Supplementary Note: Sequence Variants of a Nanobody Against a DUF721 Domain-Containing Protein

The surface covered by the binder is a mixed one: a helix offering greasy and acidic side chains, further acidic residues on a neighbouring helix, and a strand whose backbone is partly open to hydrogen bonding. It belongs to a DUF721 domain-containing protein from Planctomycetota, and the sequence used may be a single domain of it. The binder is a nanobody. All structures and outcomes here are a prediction model's view of the interface; none is a laboratory measurement.

Target sequence: MNRPSDPPKPRVQSIGSLVGQLISRRGYAQIAATDRFHEAIAAAVGKDLAAEVTVGKLNRGVLKVFAKDSVTIQELTFQKRSIIKQIGKQVPDAKISDIRFAVLTRS

Starting nanobody sequence: EVQLVESGGGLVQPGGSLRLSCAASGGAISSFALGWFRQAPGKEREFVAAIKSSVGRIAYADSVKGRFTISADNSKNTAYLQMNSLKPEDTAVYYCAKASYDTIDDWGQGTLVTVSS

The two are predicted to dock like this:
Amino acid sequence: MNRPSDPPKPRVQSIGSLVGQLISRRGYAQIAATDRFHEAIAAAVGKDLAAEVTVGKLNRGVLKVFAKDSVTIQELTFQKRSIIKQIGKQVPDAKISDIRFAVLTRS
Amino acid sequence: EVQLVESGGGLVQPGGSLRLSCAASGGAISSFALGWFRQAPGKEREFVAAIKSSVGRIAYADSVKGRFTISADNSKNTAYLQMNSLKPEDTAVYYCAKASYDTIDDWGQGTLVTVSS
């Protein structure tokens, strides 16, 4: 017996599937942009310091960047302008205006 | 709030040396990250060096690495920038700055360094 009452709303299943597709496409685009942001950070501050960061979400022109501790954040803060400039070169369509740093508590 | 006062700028010939000082008041330099920036005429302010003395973390811009040395004397509440092998390209107003977490919130007034024959 095909659970007919359970999927009596294949249109609801289709809508749920469509929402899942949109989330998946958004997540894929975010992952691809994240890799390019990380590469730009490495170009600006060097590979060693860039290995200490995790790129977060871009929201309204503000990129969130996580670091392992507050000392690393302070170093990145001194170089924030250089990082934004490098991102503008490598990911110009992102239109980054600012970066906010936070500690990644799970690291 | 922290006040920062730079000193030690001057005229020096290429290949020469200068030591800049950044005296802090209103807070201990061991409690924050301290950075040096510079701004040449017609250019943007750029990062030079930074120190967090409480954990011994030091960073340099590639353009000064190996020539400049940042240090701090916590007992005098003063940071230093030793500049060796100076080039005309190092000519700029040098600024001391304090970072709190992810913002730069205190700047000094600057000290002029001119490298010219």

Numbering runs sequentially along each chain and does not follow an antibody scheme. On the target, the main helix contributes S70 to R81, the neighbouring helix D48, L49 and E52, and the strand I99 to V103. In the starting model, target F78 is the greasy centre, touched by binder residues A33, F37, F47, A50, A99 and I104. Binder Y101 and D102 reach the strand, while binder R57 forms a salt bridge with target E75 but also sits near the like-charged K68. Each variant below is compared with the working design, meaning the best one so far.

1. The first variant carries F32L + A33P, both in CDR1. F32 has no steady contact with the target, while A33 rests against target Q74 and F78. The modelled interface improves by a large margin, and both mutations are carried forward. P33 now touches V71, Q74, E75 and F78, and L32 grazes Q74. Nearby, binder K52 gains a salt bridge with E75. The wider nonpolar contact of proline over alanine may contribute, but the two mutations are not separated.

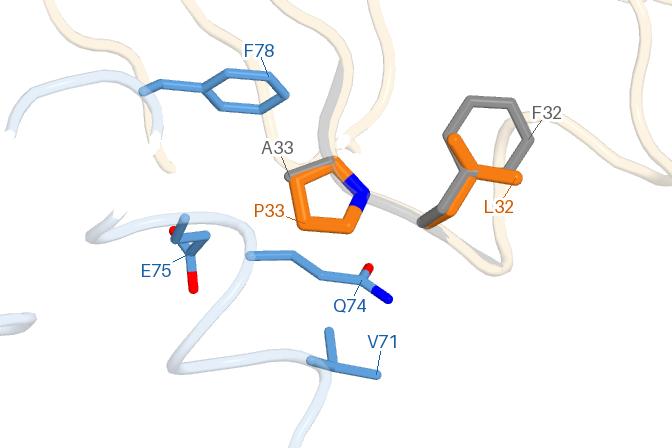
Close-up of F32L + A33P, with the old binder laid onto the new pose: old side chains gray, new ones orange, and target residues V71, Q74, E75 and F78 blue. Here and below, any dashes link polar atoms that lie close in one sampled model; the text counts only contacts that most of the models share.

2. Y101V changes a CDR3 residue that lies against target S70, I73 and V103. The tyrosine side chain also hydrogen-bonds to the backbone of V103, and its own backbone bonds to T77. The mutation is predicted to be strongly damaging, so Y101 stays. V101 keeps I73 and the backbone bond to T77 but loses the rest. A likely reason is size: valine is much smaller than tyrosine and covers less of this surface.

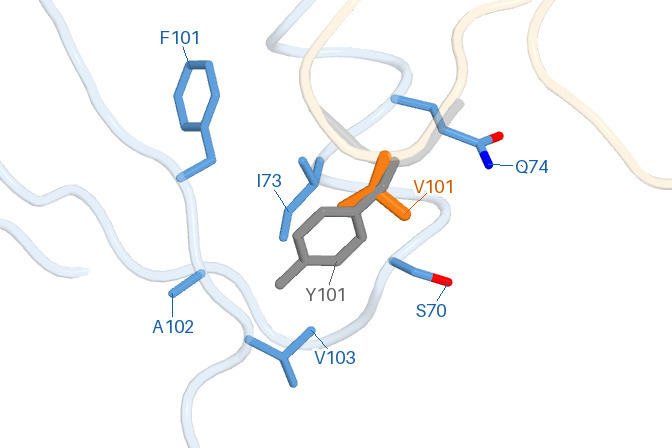
Close-up of Y101V with target residues S70, I73, Q74, F101, A102 and V103.

3. This variant combines S31N + A99S + D102N. In the working design S31 only grazes target V71, A99 sits against Q74 and T77, and D102 lies on F101. Binding is predicted to be impaired, and none of the three is kept. Yet S99 gains a hydrogen bond to the backbone of Q74, and N102 reaches K80, R100 and F101. The one listed loss is the backbone bond from Y101 to T77. These contacts do not clearly explain the result, and no single mutation can be blamed.

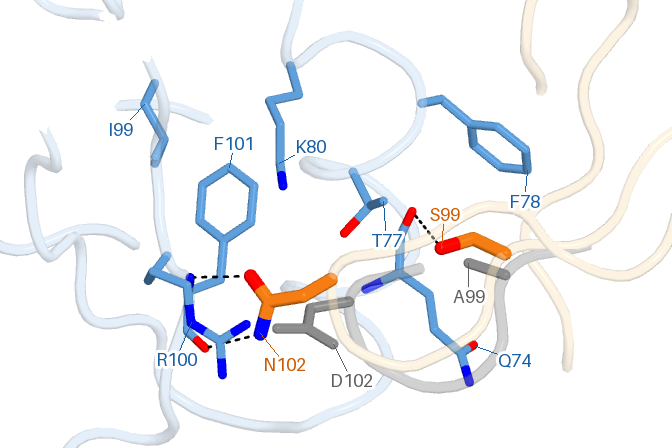
Close-up of A99S + D102N with target residues Q74, T77, F78, K80, I99, R100 and F101.

4. L34I exchanges one greasy CDR1 side chain for another of the same size. L34 makes only marginal contact with target F78. The modelled interaction gets stronger, and I34 joins the working design. Its own contact with F78 is as slight as before, and binder I104 even loses its touch on T77, so the contacts leave the gain unexplained.

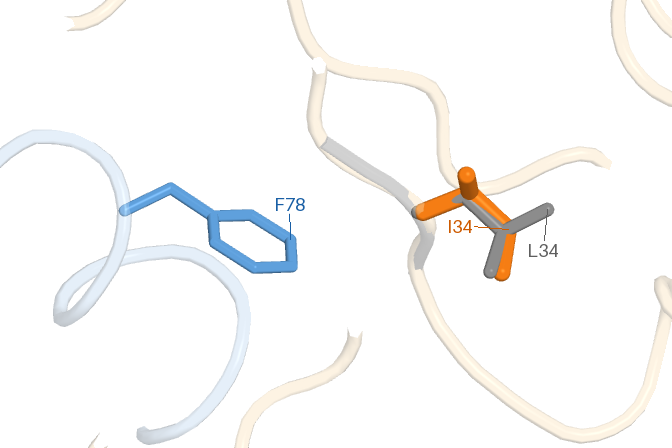
Close-up of L34I with target residue F78.

5. S53V lies in CDR2, where S53 has no steady contact with the target. The mutation is predicted to be tolerated, with essentially no change, and the working design keeps S53. V53 has no steady contact either, which fits a position that matters little to the interface.

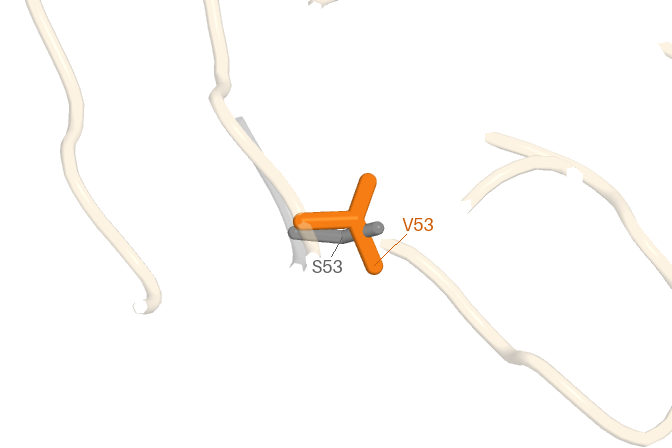
Close-up of S53V, where no target residue is close enough to be drawn.

6. K52R + S53V + D102E spans CDR2 and CDR3. K52 touches target V71 and E75 and forms a salt bridge with E75; S53 is out of contact; D102 lies on F101. A predicted gain follows, and all three mutations are carried forward. R52 keeps the salt bridge and adds a hydrogen bond to T72. E102 forms a salt bridge with R100 and hydrogen-bonds to the backbone of F101, while binder R57 now also pairs with D48. Since S53V alone changes nothing, the benefit more likely comes from K52R, D102E or both, perhaps through the added polar and charged contacts.

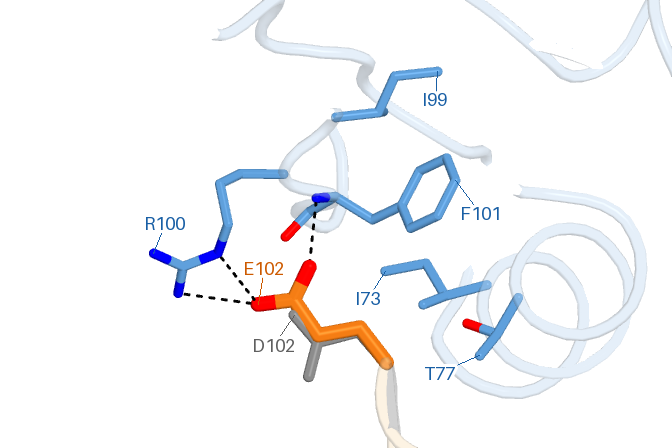
Close-up of D102E with target residues I73, T77, I99, R100 and F101.

7. Y101F + E102D trims two neighbouring CDR3 residues. Y101 touches target S70 and I73 and bonds to the backbone of V103; E102 holds R100 by a salt bridge and the backbone of F101 by a hydrogen bond. The pair is predicted to be tolerated, with no real change, and the working design retains Y101 and E102. F101 still covers S70 and I73 but loses the V103 bond, and D102 keeps only its contact with F101. Phenylalanine's retained aromatic bulk may be why the lost polar contacts cost so little.

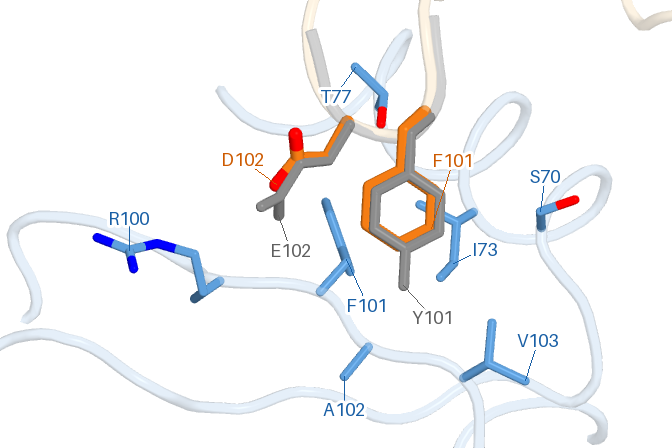
Close-up of Y101F + E102D with target residues S70, I73, T77, R100, F101, A102 and V103.

8. R57D + Y101M + E102L alters three contact residues. R57 forms salt bridges with target D48, E52 and E75, Y101 covers S70 and I73, and E102 pairs with R100. The modelled interface deteriorates severely, leaving the working design unchanged. No dependable placement of the binder emerges, so there are no new contacts to read. An aspartate facing three acidic residues would be expected to repel them, though the other two mutations may share the blame.

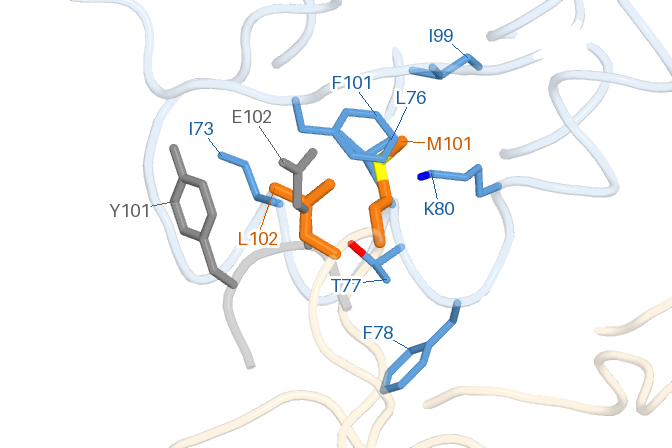
Close-up of Y101M + E102L, laid onto the earlier design's pose, with target residues I73, L76, T77, F78, K80, I99 and F101.

9. P33W + E102R pairs a CDR1 mutation with one in CDR3. P33 sits against target V71, Q74, E75 and F78, and E102 bridges to R100. A large predicted loss results, and neither mutation is adopted. The model does not settle on a reliable position for the variant. Arginine at 102 would set like charge near target R100, a plausible cause, but the bulky tryptophan cannot be excluded.

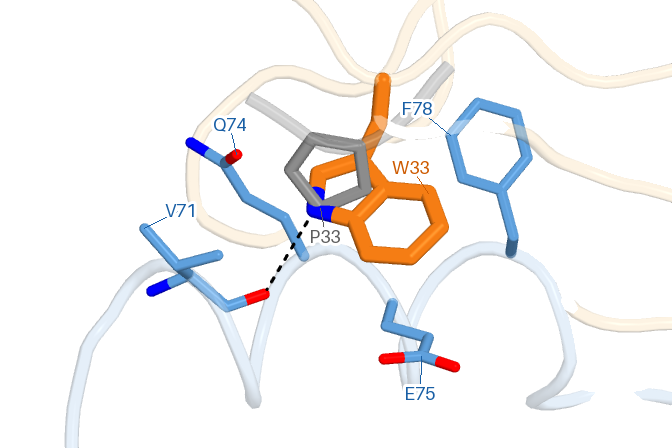
Close-up of P33W with target residues V71, Q74, E75 and F78.

10. P33S + E102N + T103R touches both loops again. P33 contacts V71, Q74, E75 and F78, E102 pairs with R100, and T103 only brushes T77. The combination is predicted to be highly damaging and is set aside. S33 retains F78 alone; N102 keeps F101 but not the salt bridge; R103 does no more than T103 did. Binder R57 also loses D48. The smaller, more polar serine and the uncharged asparagine both plausibly weaken the contact, in unknown shares.

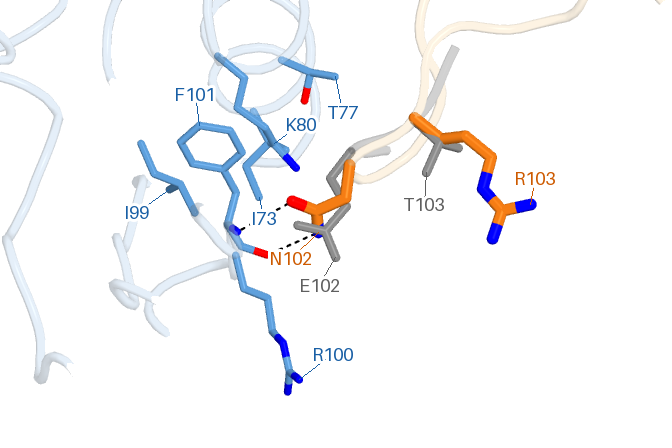
Close-up of E102N + T103R with target residues I73, T77, K80, I99, R100 and F101.

11. G35N + R57K + E102D brings in a CDR1 glycine that just reaches target F78. R57 bridges to D48, E52 and E75, and E102 to R100. Binding is predicted to be severely impaired, and the working design stands. No trustworthy pose is available to show what replaces these contacts. Lysine and aspartate preserve the charges at their positions, so the larger, polar asparagine near F78 is a reasonable suspect, though not an isolated one.

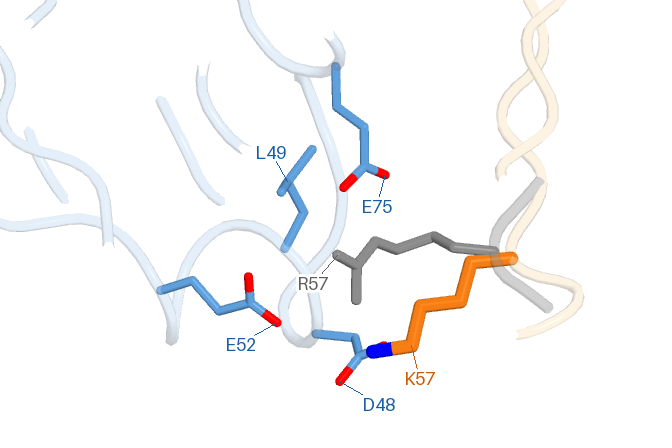
Close-up of R57K, laid onto the earlier design's pose, with target residues D48, L49, E52 and E75.

12. R52I + E102G removes a charged side chain from each of two loops. R52 touches target V71 and E75, with a salt bridge to E75 and a hydrogen bond to T72; E102 pairs with R100. The modelled interaction becomes far weaker, and both original residues stay. The variant's placement is too uncertain to yield contacts. Neither isoleucine nor glycine can replace a salt bridge, which probably matters, but the two losses are not separated.

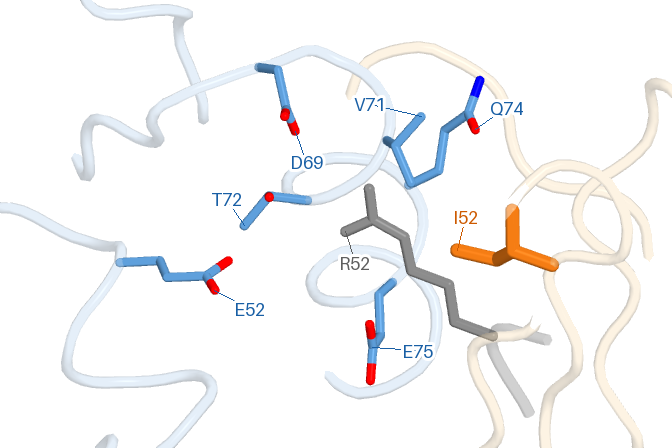
Close-up of R52I with target residues E52, D69, V71, T72, Q74 and E75.

13. A99M enlarges a small CDR3 residue that rests against target Q74 and T77. On its own, this mutation is predicted to be very damaging, and A99 is retained. The model gives no firm pose. Methionine is considerably larger than alanine, so lack of room beside the helix is the likely, though unproven, reason.

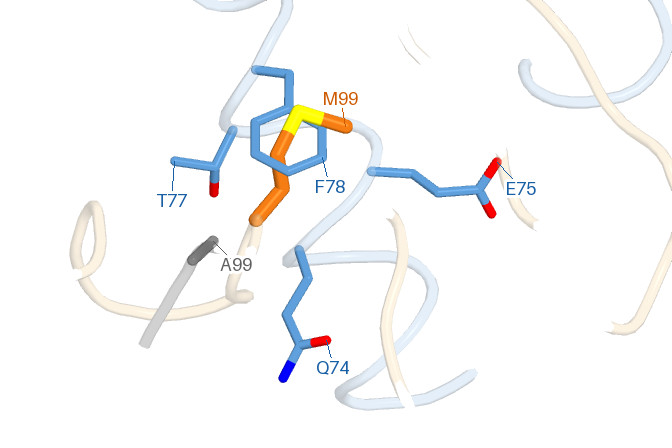
Close-up of A99M, laid onto the earlier design's pose, with target residues Q74, E75, T77 and F78.

14. L32A + P33Y changes adjacent CDR1 residues. L32 grazes target Q74, whereas P33 touches V71, Q74, E75 and F78. The modelled interface worsens greatly, and L32 and P33 remain. No settled pose shows where the new side chains go. Tyrosine is much bulkier than proline and may not fit, but the loss of leucine is tested at the same time.

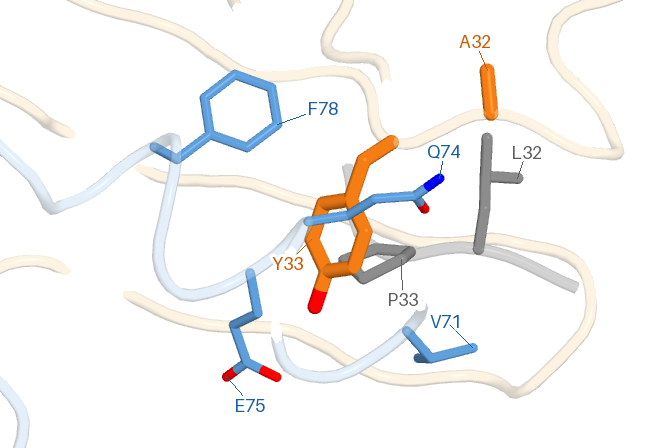
Close-up of L32A + P33Y with target residues V71, Q74, E75 and F78.

15. P33F + Y101G + E102D affects three contact residues. P33 covers V71, Q74, E75 and F78, Y101 covers S70 and I73, and E102 bridges to R100. A heavy predicted loss leaves the working design as it was. The binder's position is again unresolved. Glycine removes the whole aromatic side chain at 101, a probable contributor, with P33F a second candidate.

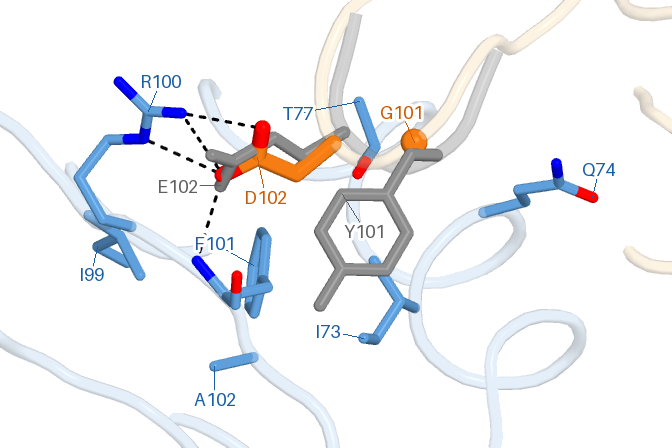
Close-up of Y101G + E102D with target residues I73, Q74, T77, I99, R100, F101 and A102.

16. R57L replaces the CDR2 arginine that touches target D48 and L49 and forms salt bridges with D48, E52 and E75. Alone, it is predicted to be extremely damaging, and R57 stays. No reliable new contacts can be described. Leucine carries no charge to answer three acidic residues, which is the simplest explanation.

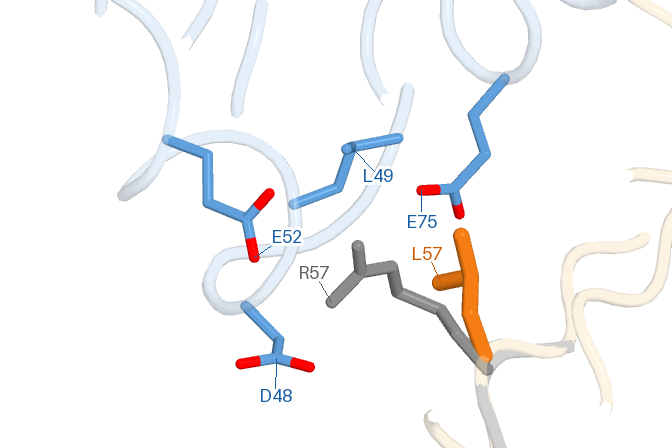
Close-up of R57L, laid onto the earlier design's pose, with target residues D48, L49, E52 and E75.

The overall best is therefore the design reached with variant 6, which differs from the start by F32L, A33P, L34I, K52R, S53V and D102E. It is predicted to be far better than the start, with a confidently modelled interface.

Final nanobody sequence: EVQLVESGGGLVQPGGSLRLSCAASGGAISSLPIGWFRQAPGKEREFVAAIRVSVGRIAYADSVKGRFTISADNSKNTAYLQMNSLKPEDTAVYYCAKASYETIDDWGQGTLVTVSS

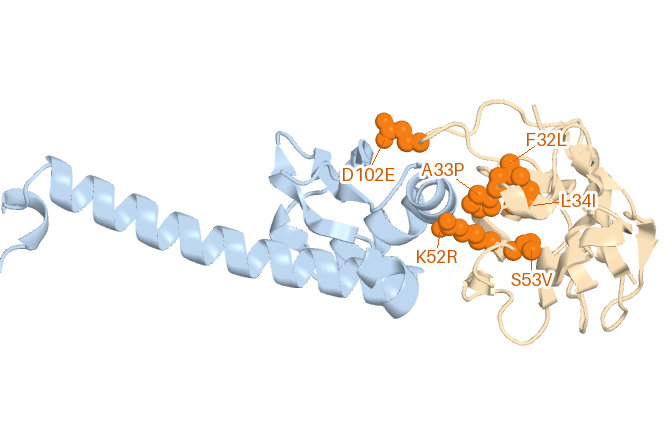
The whole final complex, with the target pale blue, the binder pale orange and the side chains that differ from the start shown as orange spheres.

For this target, the predictions favor a binder that combines a close-fitting greasy centre with well-placed charge. Around target F78, they favor compact side chains: proline at 33 and alanine at 99. Methionine at 99 fails alone; every replacement of P33 fails too, though always alongside other mutations. At 101 they favor a large aromatic side chain over I73. Valine alone is damaging, while phenylalanine appears tolerated, so the tyrosine's bond to V103 seems less important than its bulk. At 57 arginine is favored opposite D48, E52 and E75, and losing its charge is costly; lysine remains unresolved. Arginine at 52 suits E75 and T72, with support only from combined mutations. At 102 an acidic residue is favored near R100: glutamate is in the best design, and aspartate is tolerated alongside Y101F. Position 53 looks free to vary. What the predictions advise against is extra bulk at 99, small side chains at 101, and uncharged or acidic ones at 57.